# Designing a minibinder for an LpdD-like protein from Bilophila

The target is an LpdD-like chaperone-like domain-containing protein from Bilophila, and the sequence used may be a single domain of it. Its binding site consists mainly of an exposed strand and a neighbouring helix.

Target sequence: MIGDATLTRLVRGKEIVLNARRQGGDCLLSVTGGDAPHIGAAALCADGEIRRLDRNGHREGELAAELAERAASKLGCCVCAVCGIHFDGISRAEIASVVAAVRDMADTWLGSASHH

Starting binder, 70 residues: DNYEVILVRLGYDPADDAIIKRLIREAIERTKGRAEAMVRLLARLLEKNGFAAIYDPQGKVLRLFFEKVQ

A model of the two together, with the target as the first chain:
Amino acid sequence: MIGDATLTRLVRGKEIVLNARRQGGDCLLSVTGGDAPHIGAAALCADGEIRRLDRNGHREGELAAELAERAASKLGCCVCAVCGIHFDGISRAEIASVVAAVRDMADTWLGSASHH
Amino acid sequence: DNYEVILVRLGYDPADDAIIKRLIREAIERTKGRAEAMVRLLARLLEKNGFAAIYDPQGKVLRLFFEKVQ
């Protein structure tokens, strides 16, 4: 069973952190990082449906929805994912690197108990 | 061409947050941010401070799994 974990990557010398906490059979995911961590979007995946609230923009909302859906599918449970990542002066290429980093952390977490 | 580093802390005990953060900062500073050297040093620092650590390099992705020893 995939359990609680905190995954960290460094981008531009700042941490990006994925925190996974089990809440009974369900799961809470938090992705924060950069110069000003915050809550930018949230997504809930329950019973194959995704409900999403975007605060600051579509990118964080799309990422939150992706994480909630992927984890809910893999774990067979309800997942709520919250994302808030901000870097001052970030380029589009660097944004793509941040998104890739978050996806890599999610892949690592979802694979941690099954393939050790 | 750069390595990617993923630090994977298993379990949850907030009392360890400060020491883990300090060990990560020390490993980065002492190795000047060189990825493989930093991860190897961090693994040793963690083991000296009550954690079990498993270094799992796969291609350009360097993963370090660690968990508090009970």
């Amino acid at each position: 069973m995939i359990g609680d974990a905190t995954l960290t990557r460094l981008v531009r010398g700042k941490e990006i952190v994925l925190n996974a906490r089990r809440q009974g059979g369900d799961c809470l995911l938090s992705v924060t990082g950069g110069d000003a961590p915050h809550i930018g979007a949230a997504a809930l995946c329950a019973d194959g449906e995704i409900r999403r609230l975007d605060r600051n923009g579509h990118r964080e909302g799309e990422l939150a929805a992706e994480l909630a859906e992927r984890a809910a599918s893999k774990l067979g449970c309800c997942v709520c994912a919250v994302c808030g990542i901000h870097f001052d002066g970030i380029s589009r290429a660097e944004i793509a690197s941040v998104v890739a980093a978050v996806r890599d952390m999610a892949d690592t977490w979802l694979g941690s108990a099954s393939h050790h | 061409d750069n390595y990617e580093v993923i630090l994977v802390r298993l379990g949850y005990d907030p009392a360890d947050d400060a020491i883990i953060k300090r060990l990560i900062r020390e490993a980065i500073e002492r190795t000047k941010g060189r990825a493989e050297a930093m991860v190897r040093l961090l693994a040793r620092l963690l083991e000296k401070n009550g954690f079990a650590a498993i270094y799992d390099p796969q291609g350009k992705v360097l993963r370090l799994f660690f968990e508090k020893v009970q």

All structures here are computed, and the effect of each substitution is inferred from a prediction of the interface rather than measured.

In the starting model, the binder's first strand pairs with the target through backbone hydrogen bonds to target Asp4, Thr6 and Thr8, while its third strand reaches the target helix at Thr108. Each candidate makes substitutions in the incumbent, the best binder so far.

## Val8Ile

Binder Val8, in the first strand, rests against target Leu7. What does a slightly larger side chain do here?

The candidate is predicted to bind much more weakly, and no reliable complex emerges. The space beside target Leu7 may be too tight for an extra carbon.

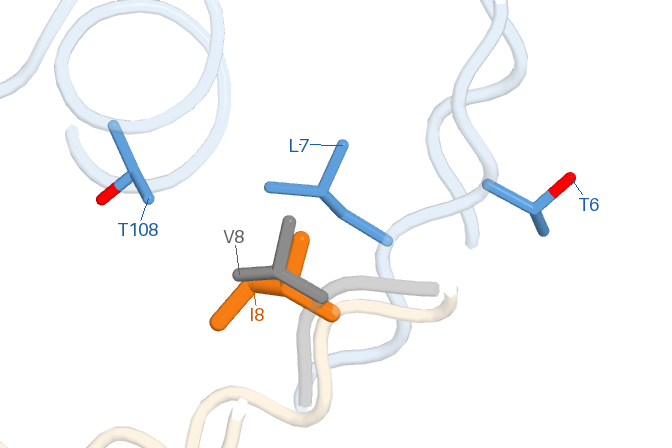
Val8Ile near target Thr6, Leu7 and Thr108, with the old side chain gray, the new one orange and target residues blue. Throughout, dashed lines are the polar contacts of just the one model drawn; the text goes by what most predictions agree on, which may be fewer bonds.

## Arg9Ser + Tyr12Phe

Binder Arg9 lies against target Thr6 and pairs with its backbone, while binder Tyr12, in the following loop, touches target Arg21. How do serine and phenylalanine compare?

They come out far behind in the prediction, with no dependable placement. Either shortening the arginine or removing the tyrosine hydroxyl could be responsible.

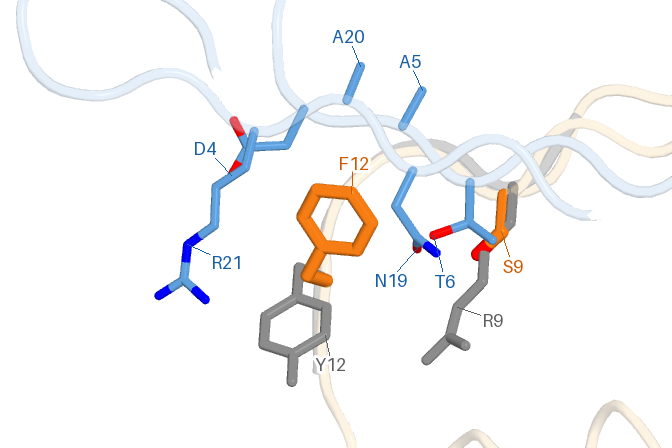
Arg9Ser + Tyr12Phe near target Asp4, Thr6 and Arg21.

## Ile6His

Binder Ile6, in the first strand, contacts target Leu7 and Asp104. What happens with a polar ring in its place?

Histidine is predicted to weaken binding. It hydrogen-bonds to target Arg9, and binder Leu10 now touches target His115, but binder Glu4 loses its packing against target Arg9, as do binder Arg63 and Phe65 against target Thr108. The ring may shift the binder at a cost the new bond cannot repay.

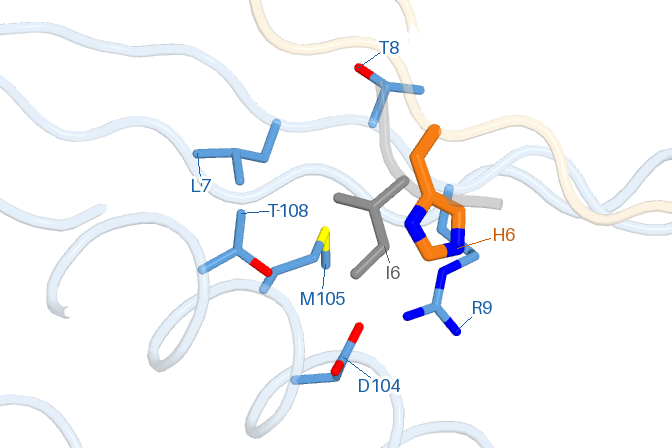
Ile6His near target Leu7, Arg9, Asp104 and Thr108.

## Tyr12Glu

Binder Tyr12 leans on the positively charged target Arg21. How does a negative side chain fare there?

The predicted effect is strongly negative, and the binding mode becomes uncertain. An opposite charge apparently cannot replace what tyrosine supplies, perhaps a broad face with a polar tip.

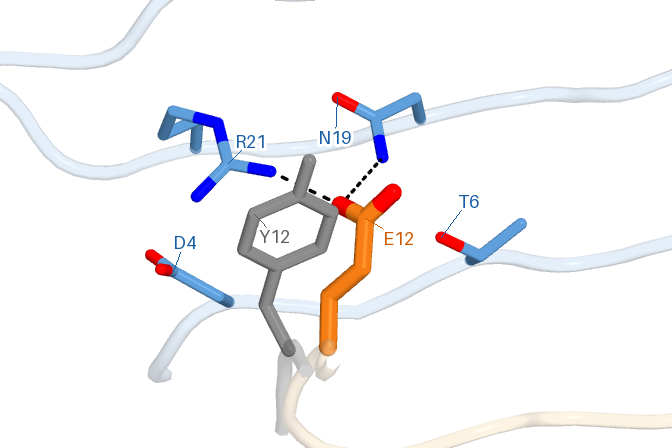
Tyr12Glu near target Asp4, Asn19 and Arg21.

## Arg9Gln + Leu10Arg

Binder Arg9 contacts target Thr6, whereas binder Leu10 only grazes target Asp4 and Ala5. What if the positive charge moves one place along the strand?

Much weaker binding is predicted, without a trustworthy arrangement. Adjacent strand side chains point to opposite faces, so the new arginine probably cannot stand in for the old, though losing leucine may also matter.

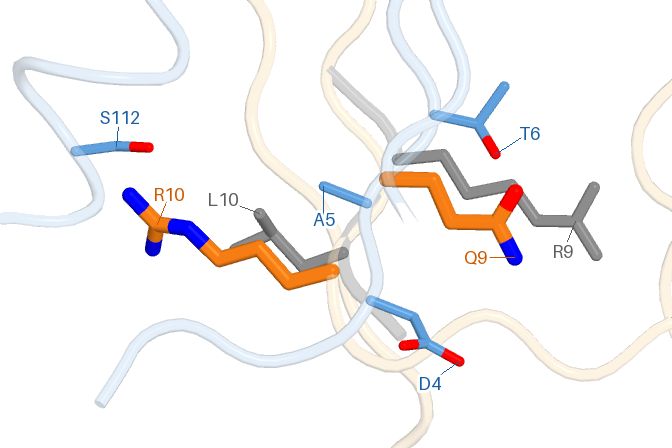
Arg9Gln + Leu10Arg near target Asp4, Ala5 and Thr6.

## Gly11Lys + Ile28Gln

Binder Gly11, in the loop, makes a backbone hydrogen bond with target Asp4, and binder Ile28, in the first helix, brushes target Leu10. What do long polar side chains do here?

This pair falls far behind in the prediction and cannot be placed reliably. The loop may need glycine's flexibility, or glutamine may disturb the helix's hydrophobic packing.

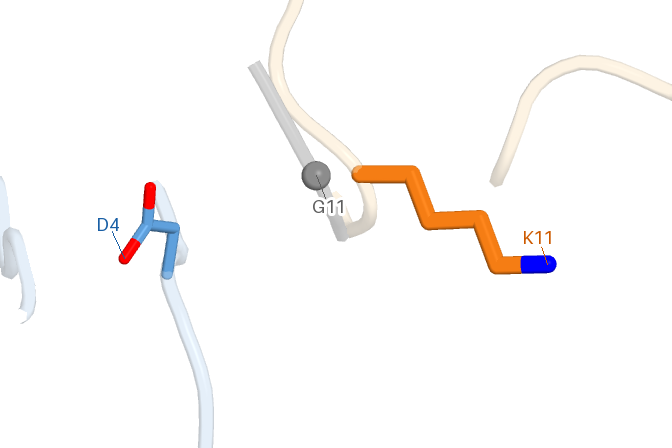
Gly11Lys beside target Asp4.

## Leu7Thr

Binder Leu7 pairs with target Thr8 through its backbone. How does threonine, a common strand residue, compare?

It is predicted to weaken binding sharply, leaving the complex ill-defined. Threonine has the same backbone groups, so the larger hydrophobic side chain may be what holds this strand in position.

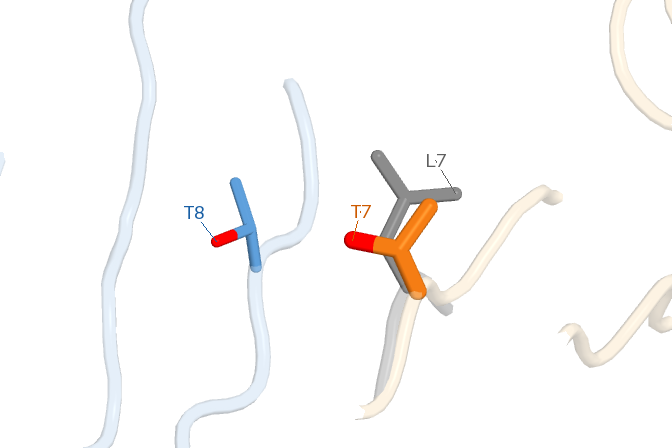
Leu7Thr beside target Thr8.

## Arg63Val

Binder Arg63, in the third strand, presses against target Thr108 and hydrogen-bonds to it. What follows from a short hydrophobic replacement?

Predicted binding is far weaker, with no convincing docked structure, so the starting design is still the incumbent. Valine lacks arginine's reach and hydrogen-bonding groups, which probably costs a link to the target helix.

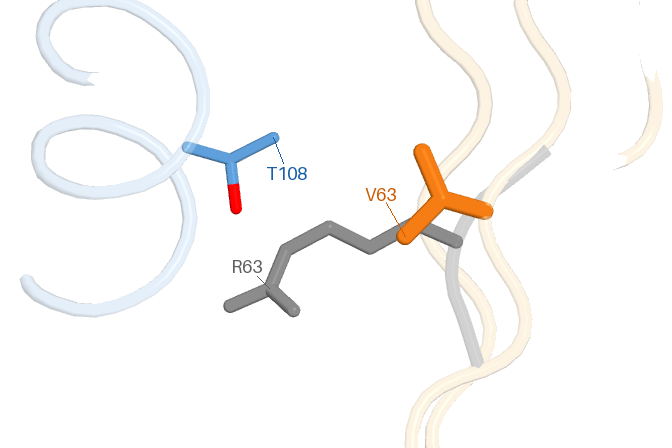
Arg63Val beside target Thr108.

## Ile6Glu

Binder Ile6 sits against target Leu7 and Asp104. What does a negative charge do in this spot?

Glutamate is predicted to strengthen binding, and the candidate becomes the incumbent. Binder Glu6 and Val61 now pack against target Arg9 in place of binder Glu4, and binder Val5 gains a backbone hydrogen bond with target Leu10. A flexible acid plausibly suits the nearby arginine better than isoleucine or histidine does, and the longer strand pairing may help.

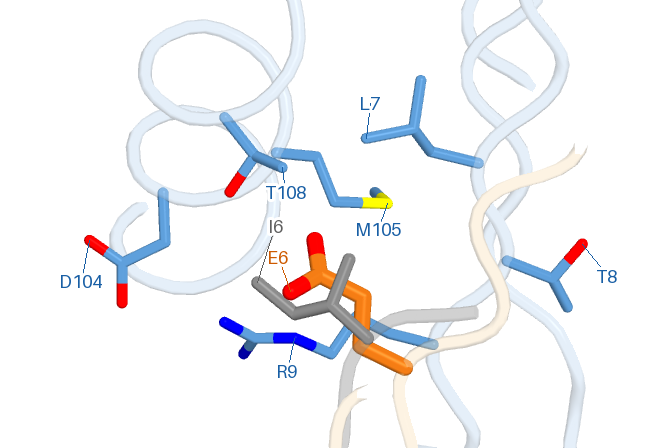
Ile6Glu near target Arg9, Asp104, Met105 and Thr108.

## Leu7Ile + Val61Ile

Binder Leu7 bonds to the backbone of target Thr8, and binder Val61, in the third strand, touches target Arg9. What if both become isoleucine?

The pair comes out ahead in the prediction, and both substitutions are kept. Binder Ile7 retains the backbone bond, binder Ile61 only skims target Arg9 and Asp104, and binder Glu4 again lies against target Arg9. Isoleucine favors strands, as threonine does, while keeping leucine's hydrophobic bulk. That may steady the sheet, but neither substitution can be credited alone.

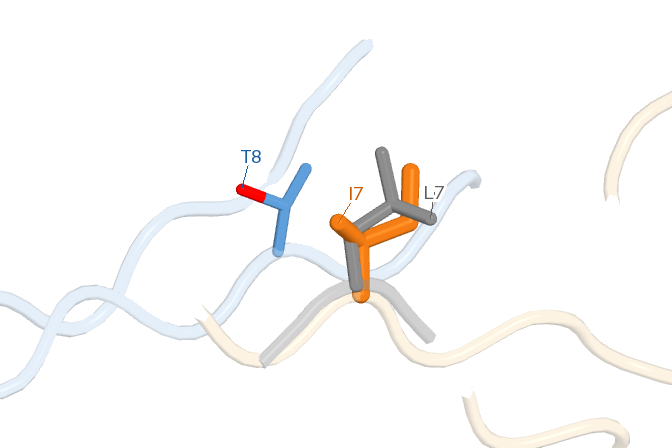
Leu7Ile beside target Thr8.

## Asp16Asn + Tyr55His

Neither binder Asp16, in a loop, nor binder Tyr55, in the second strand, has lasting contact with the target. What comes of replacing them?

The candidate is predicted to bind more tightly and takes over as incumbent. The new residues make no steady target contact either, so the contacts do not explain the gain.

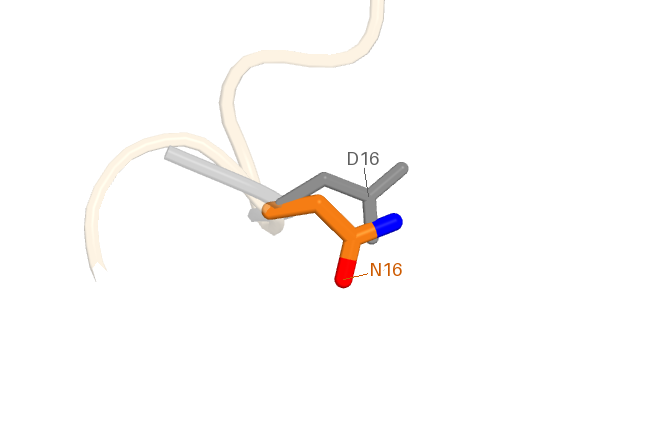
Asp16Asn, with no target residue close enough to draw.

## Ile19Glu

Binder Ile19, in the first helix, also lacks a steady target contact. What does glutamate do here?

The predicted effect is large and negative, and the incumbent stays. Binder Glu19 does not engage the target, so any cause is probably indirect, such as a charge disturbing the binder's own hydrophobic packing.

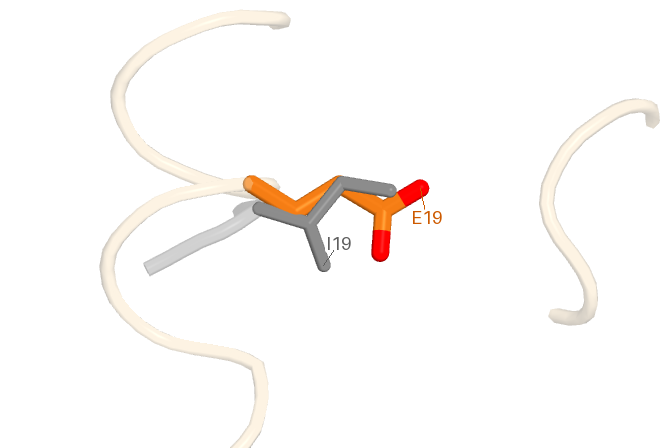
Ile19Glu, with no target residue near enough to show.

## Glu6Ile + Ile7Leu

In the incumbent, binder Glu6 contacts target Arg9, Met105 and Thr108, hydrogen-bonding to the last, while binder Ile7 pairs with target Thr8. What happens when both return to their starting identities?

The reversal is predicted to weaken binding greatly, and the binder finds no well-defined position. This fits a role for glutamate's polar contacts, although the leucine may share the blame.

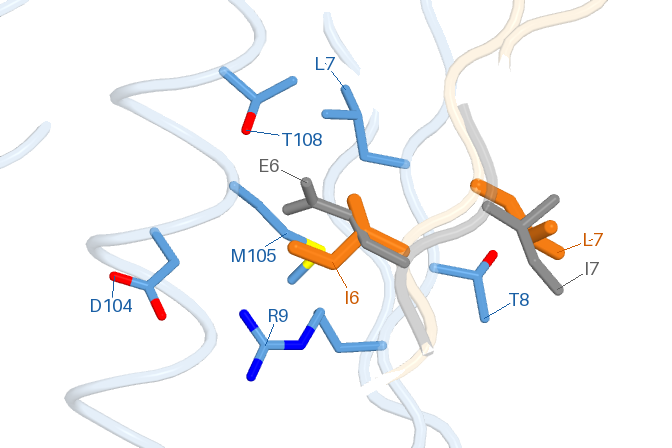
Glu6Ile + Ile7Leu laid onto the earlier design's pose, near target Thr8, Arg9, Met105 and Thr108.

## Gly11Leu + Arg63Leu

Binder Gly11 bonds to the backbone of target Asp4, and binder Arg63 bonds to and rests on target Thr108. How does leucine fare at both positions?

The candidate lands far behind in the prediction, without a credible complex. As with earlier substitutions at these positions, lost loop flexibility or a lost hydrogen bond could be the cause.

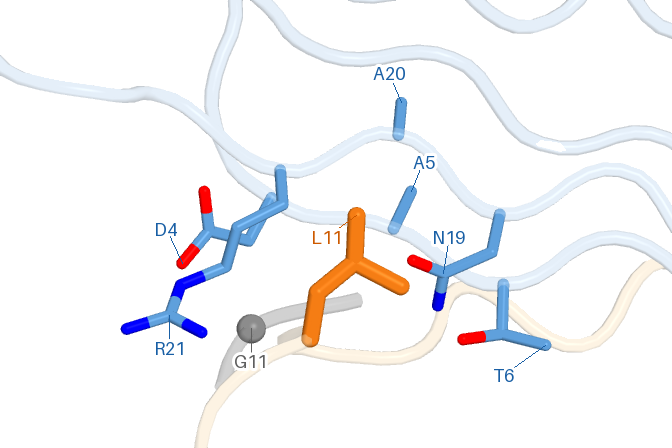
Gly11Leu laid onto the earlier design's pose, near target Asp4, Thr6 and Arg21.

## Ile7Thr + Arg9Ala

Binder Ile7 and Arg9 pair with target Thr8 and Thr6 respectively, and the arginine also packs against its partner. What do smaller side chains change?

They are predicted to bind much more weakly. The backbone bonds survive, but binder Ala9 loses the packing against target Thr6. Strand pairing alone appears insufficient without side-chain bulk at one or both positions.

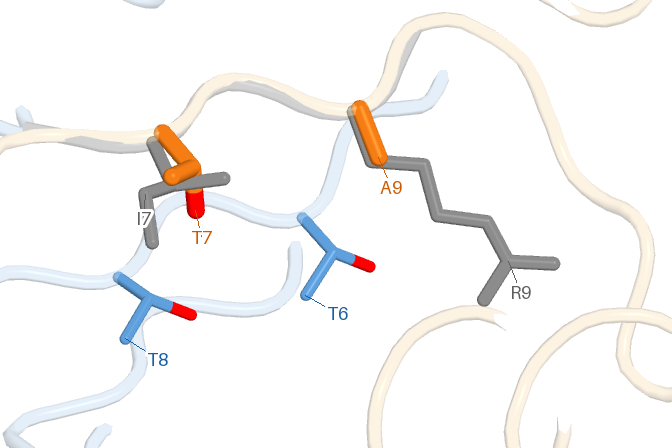
Ile7Thr + Arg9Ala beside target Thr6 and Thr8.

## Ile7Leu + Tyr12Asn

Binder Ile7 pairs with target Thr8, while binder Tyr12 now touches target Asp4 and Arg21 and hydrogen-bonds to the latter. How do leucine and asparagine compare?

The prediction puts this pair far behind. Binder Leu7 keeps the backbone bond, and binder Val5 gains contact with target Leu10. Binder Asn12 touches both of tyrosine's partners but bonds to target Asp4 instead. Losing the ring and its bond to the arginine may be costly, though the leucine's share is unresolved.

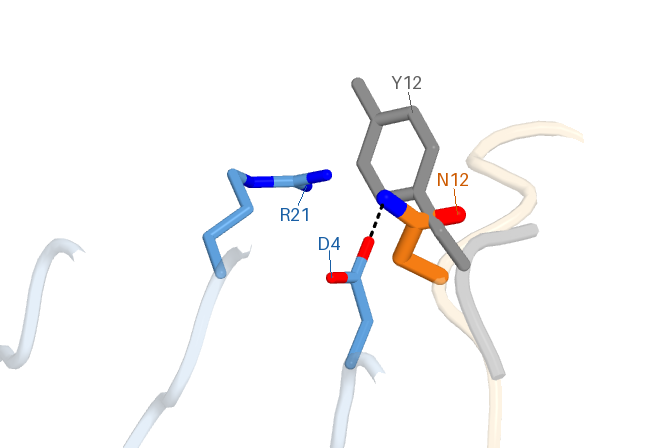
Tyr12Asn beside target Asp4 and Arg21.

## Glu6Gln

Binder Glu6 spans target Arg9, Met105 and Thr108. What happens with a neutral side chain of nearly the same shape?

Glutamine is predicted to weaken binding. It hydrogen-bonds to target Arg9 and Thr108 and lies against target Arg9 and Met105, though it no longer packs against the threonine. With so much contact preserved, the negative charge itself probably contributes.

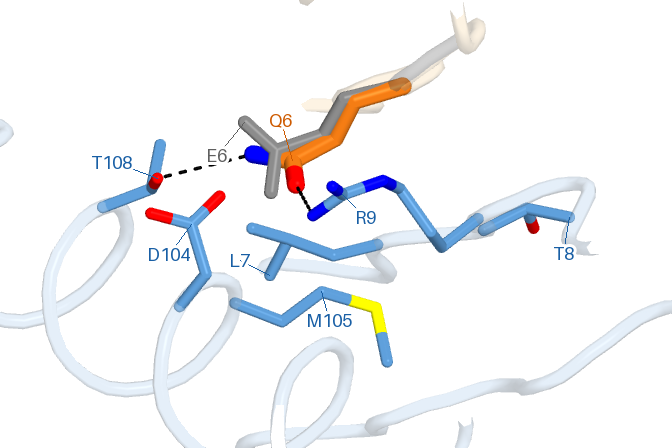
Glu6Gln near target Arg9, Met105 and Thr108.

## Val5Ile + Glu6Asp

Binder Val5 lightly touches target Thr8, Arg9 and Leu10, while binder Glu6 reaches from target Arg9 to the helix. What do a larger hydrophobic residue and a shorter acid do together?

The predicted effect is strongly negative, and neither is kept. Binder Ile5 packs against target Leu10 and bonds to its backbone. Binder Asp6 forms a salt bridge with target Arg9, but loses target Met105 and Thr108 and sits near the like-charged target Asp104. Binder Arg63 gains a salt bridge with target Asp104 while approaching the like-charged target Arg9. Lost reach and repulsion may outweigh the gains, although the isoleucine could also contribute.

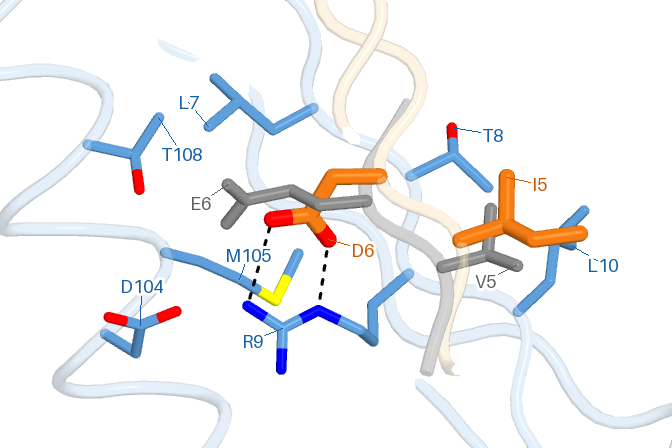
Val5Ile + Glu6Asp near target Arg9, Leu10, Asp104 and Thr108.

## Ile6Glu + Leu7Ile + Asp16Asn + Tyr55His + Val61Ile

The best design carries these substitutions and is predicted to bind far more tightly than the start, with a confidently modelled interface.

Final sequence: DNYEVEIVRLGYDPANDAIIKRLIREAIERTKGRAEAMVRLLARLLEKNGFAAIHDPQGKILRLFFEKVQ

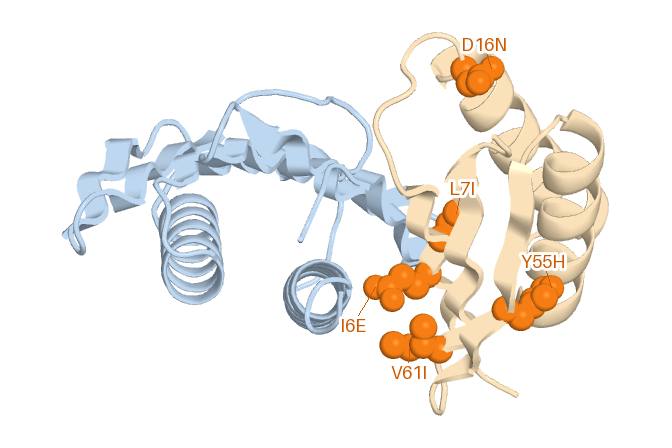
The whole final complex, with the target pale blue, the binder pale orange and side chains that differ from the start as orange spheres.

## What this target wants from a binder

The predictions favor backbone pairing from binder Ile7, Arg9 and Gly11 to target Thr8, Thr6 and Asp4. Along this stretch of the binder, they favor a bulky hydrophobic residue at 7, a compact valine at 8 against target Leu7, and tyrosine at 12 against target Asp4 and Arg21. Binder Arg9 and Gly11 also look worth keeping, though they are only ever replaced alongside other residues.

Around target Arg9 and the helix, the preference is for a long acidic side chain at binder position 6, reaching target Met105 and Thr108. Binder Glu4 forms a salt bridge with target Arg9, and binder Ile61 lies against that same arginine. Binder Arg63 and Phe65 cover target Thr108, with the arginine supplying a hydrogen bond, and binder Ile28 meets target Leu10.

In the binder, the predictions disfavor a neutral residue or possibly a shorter acid at 6, threonine at 7, extra bulk at 8, an acid at 12 and a short hydrophobic residue at 63. Away from the interface, they favor keeping binder Asn16 and His55 together and leaving position 19 hydrophobic.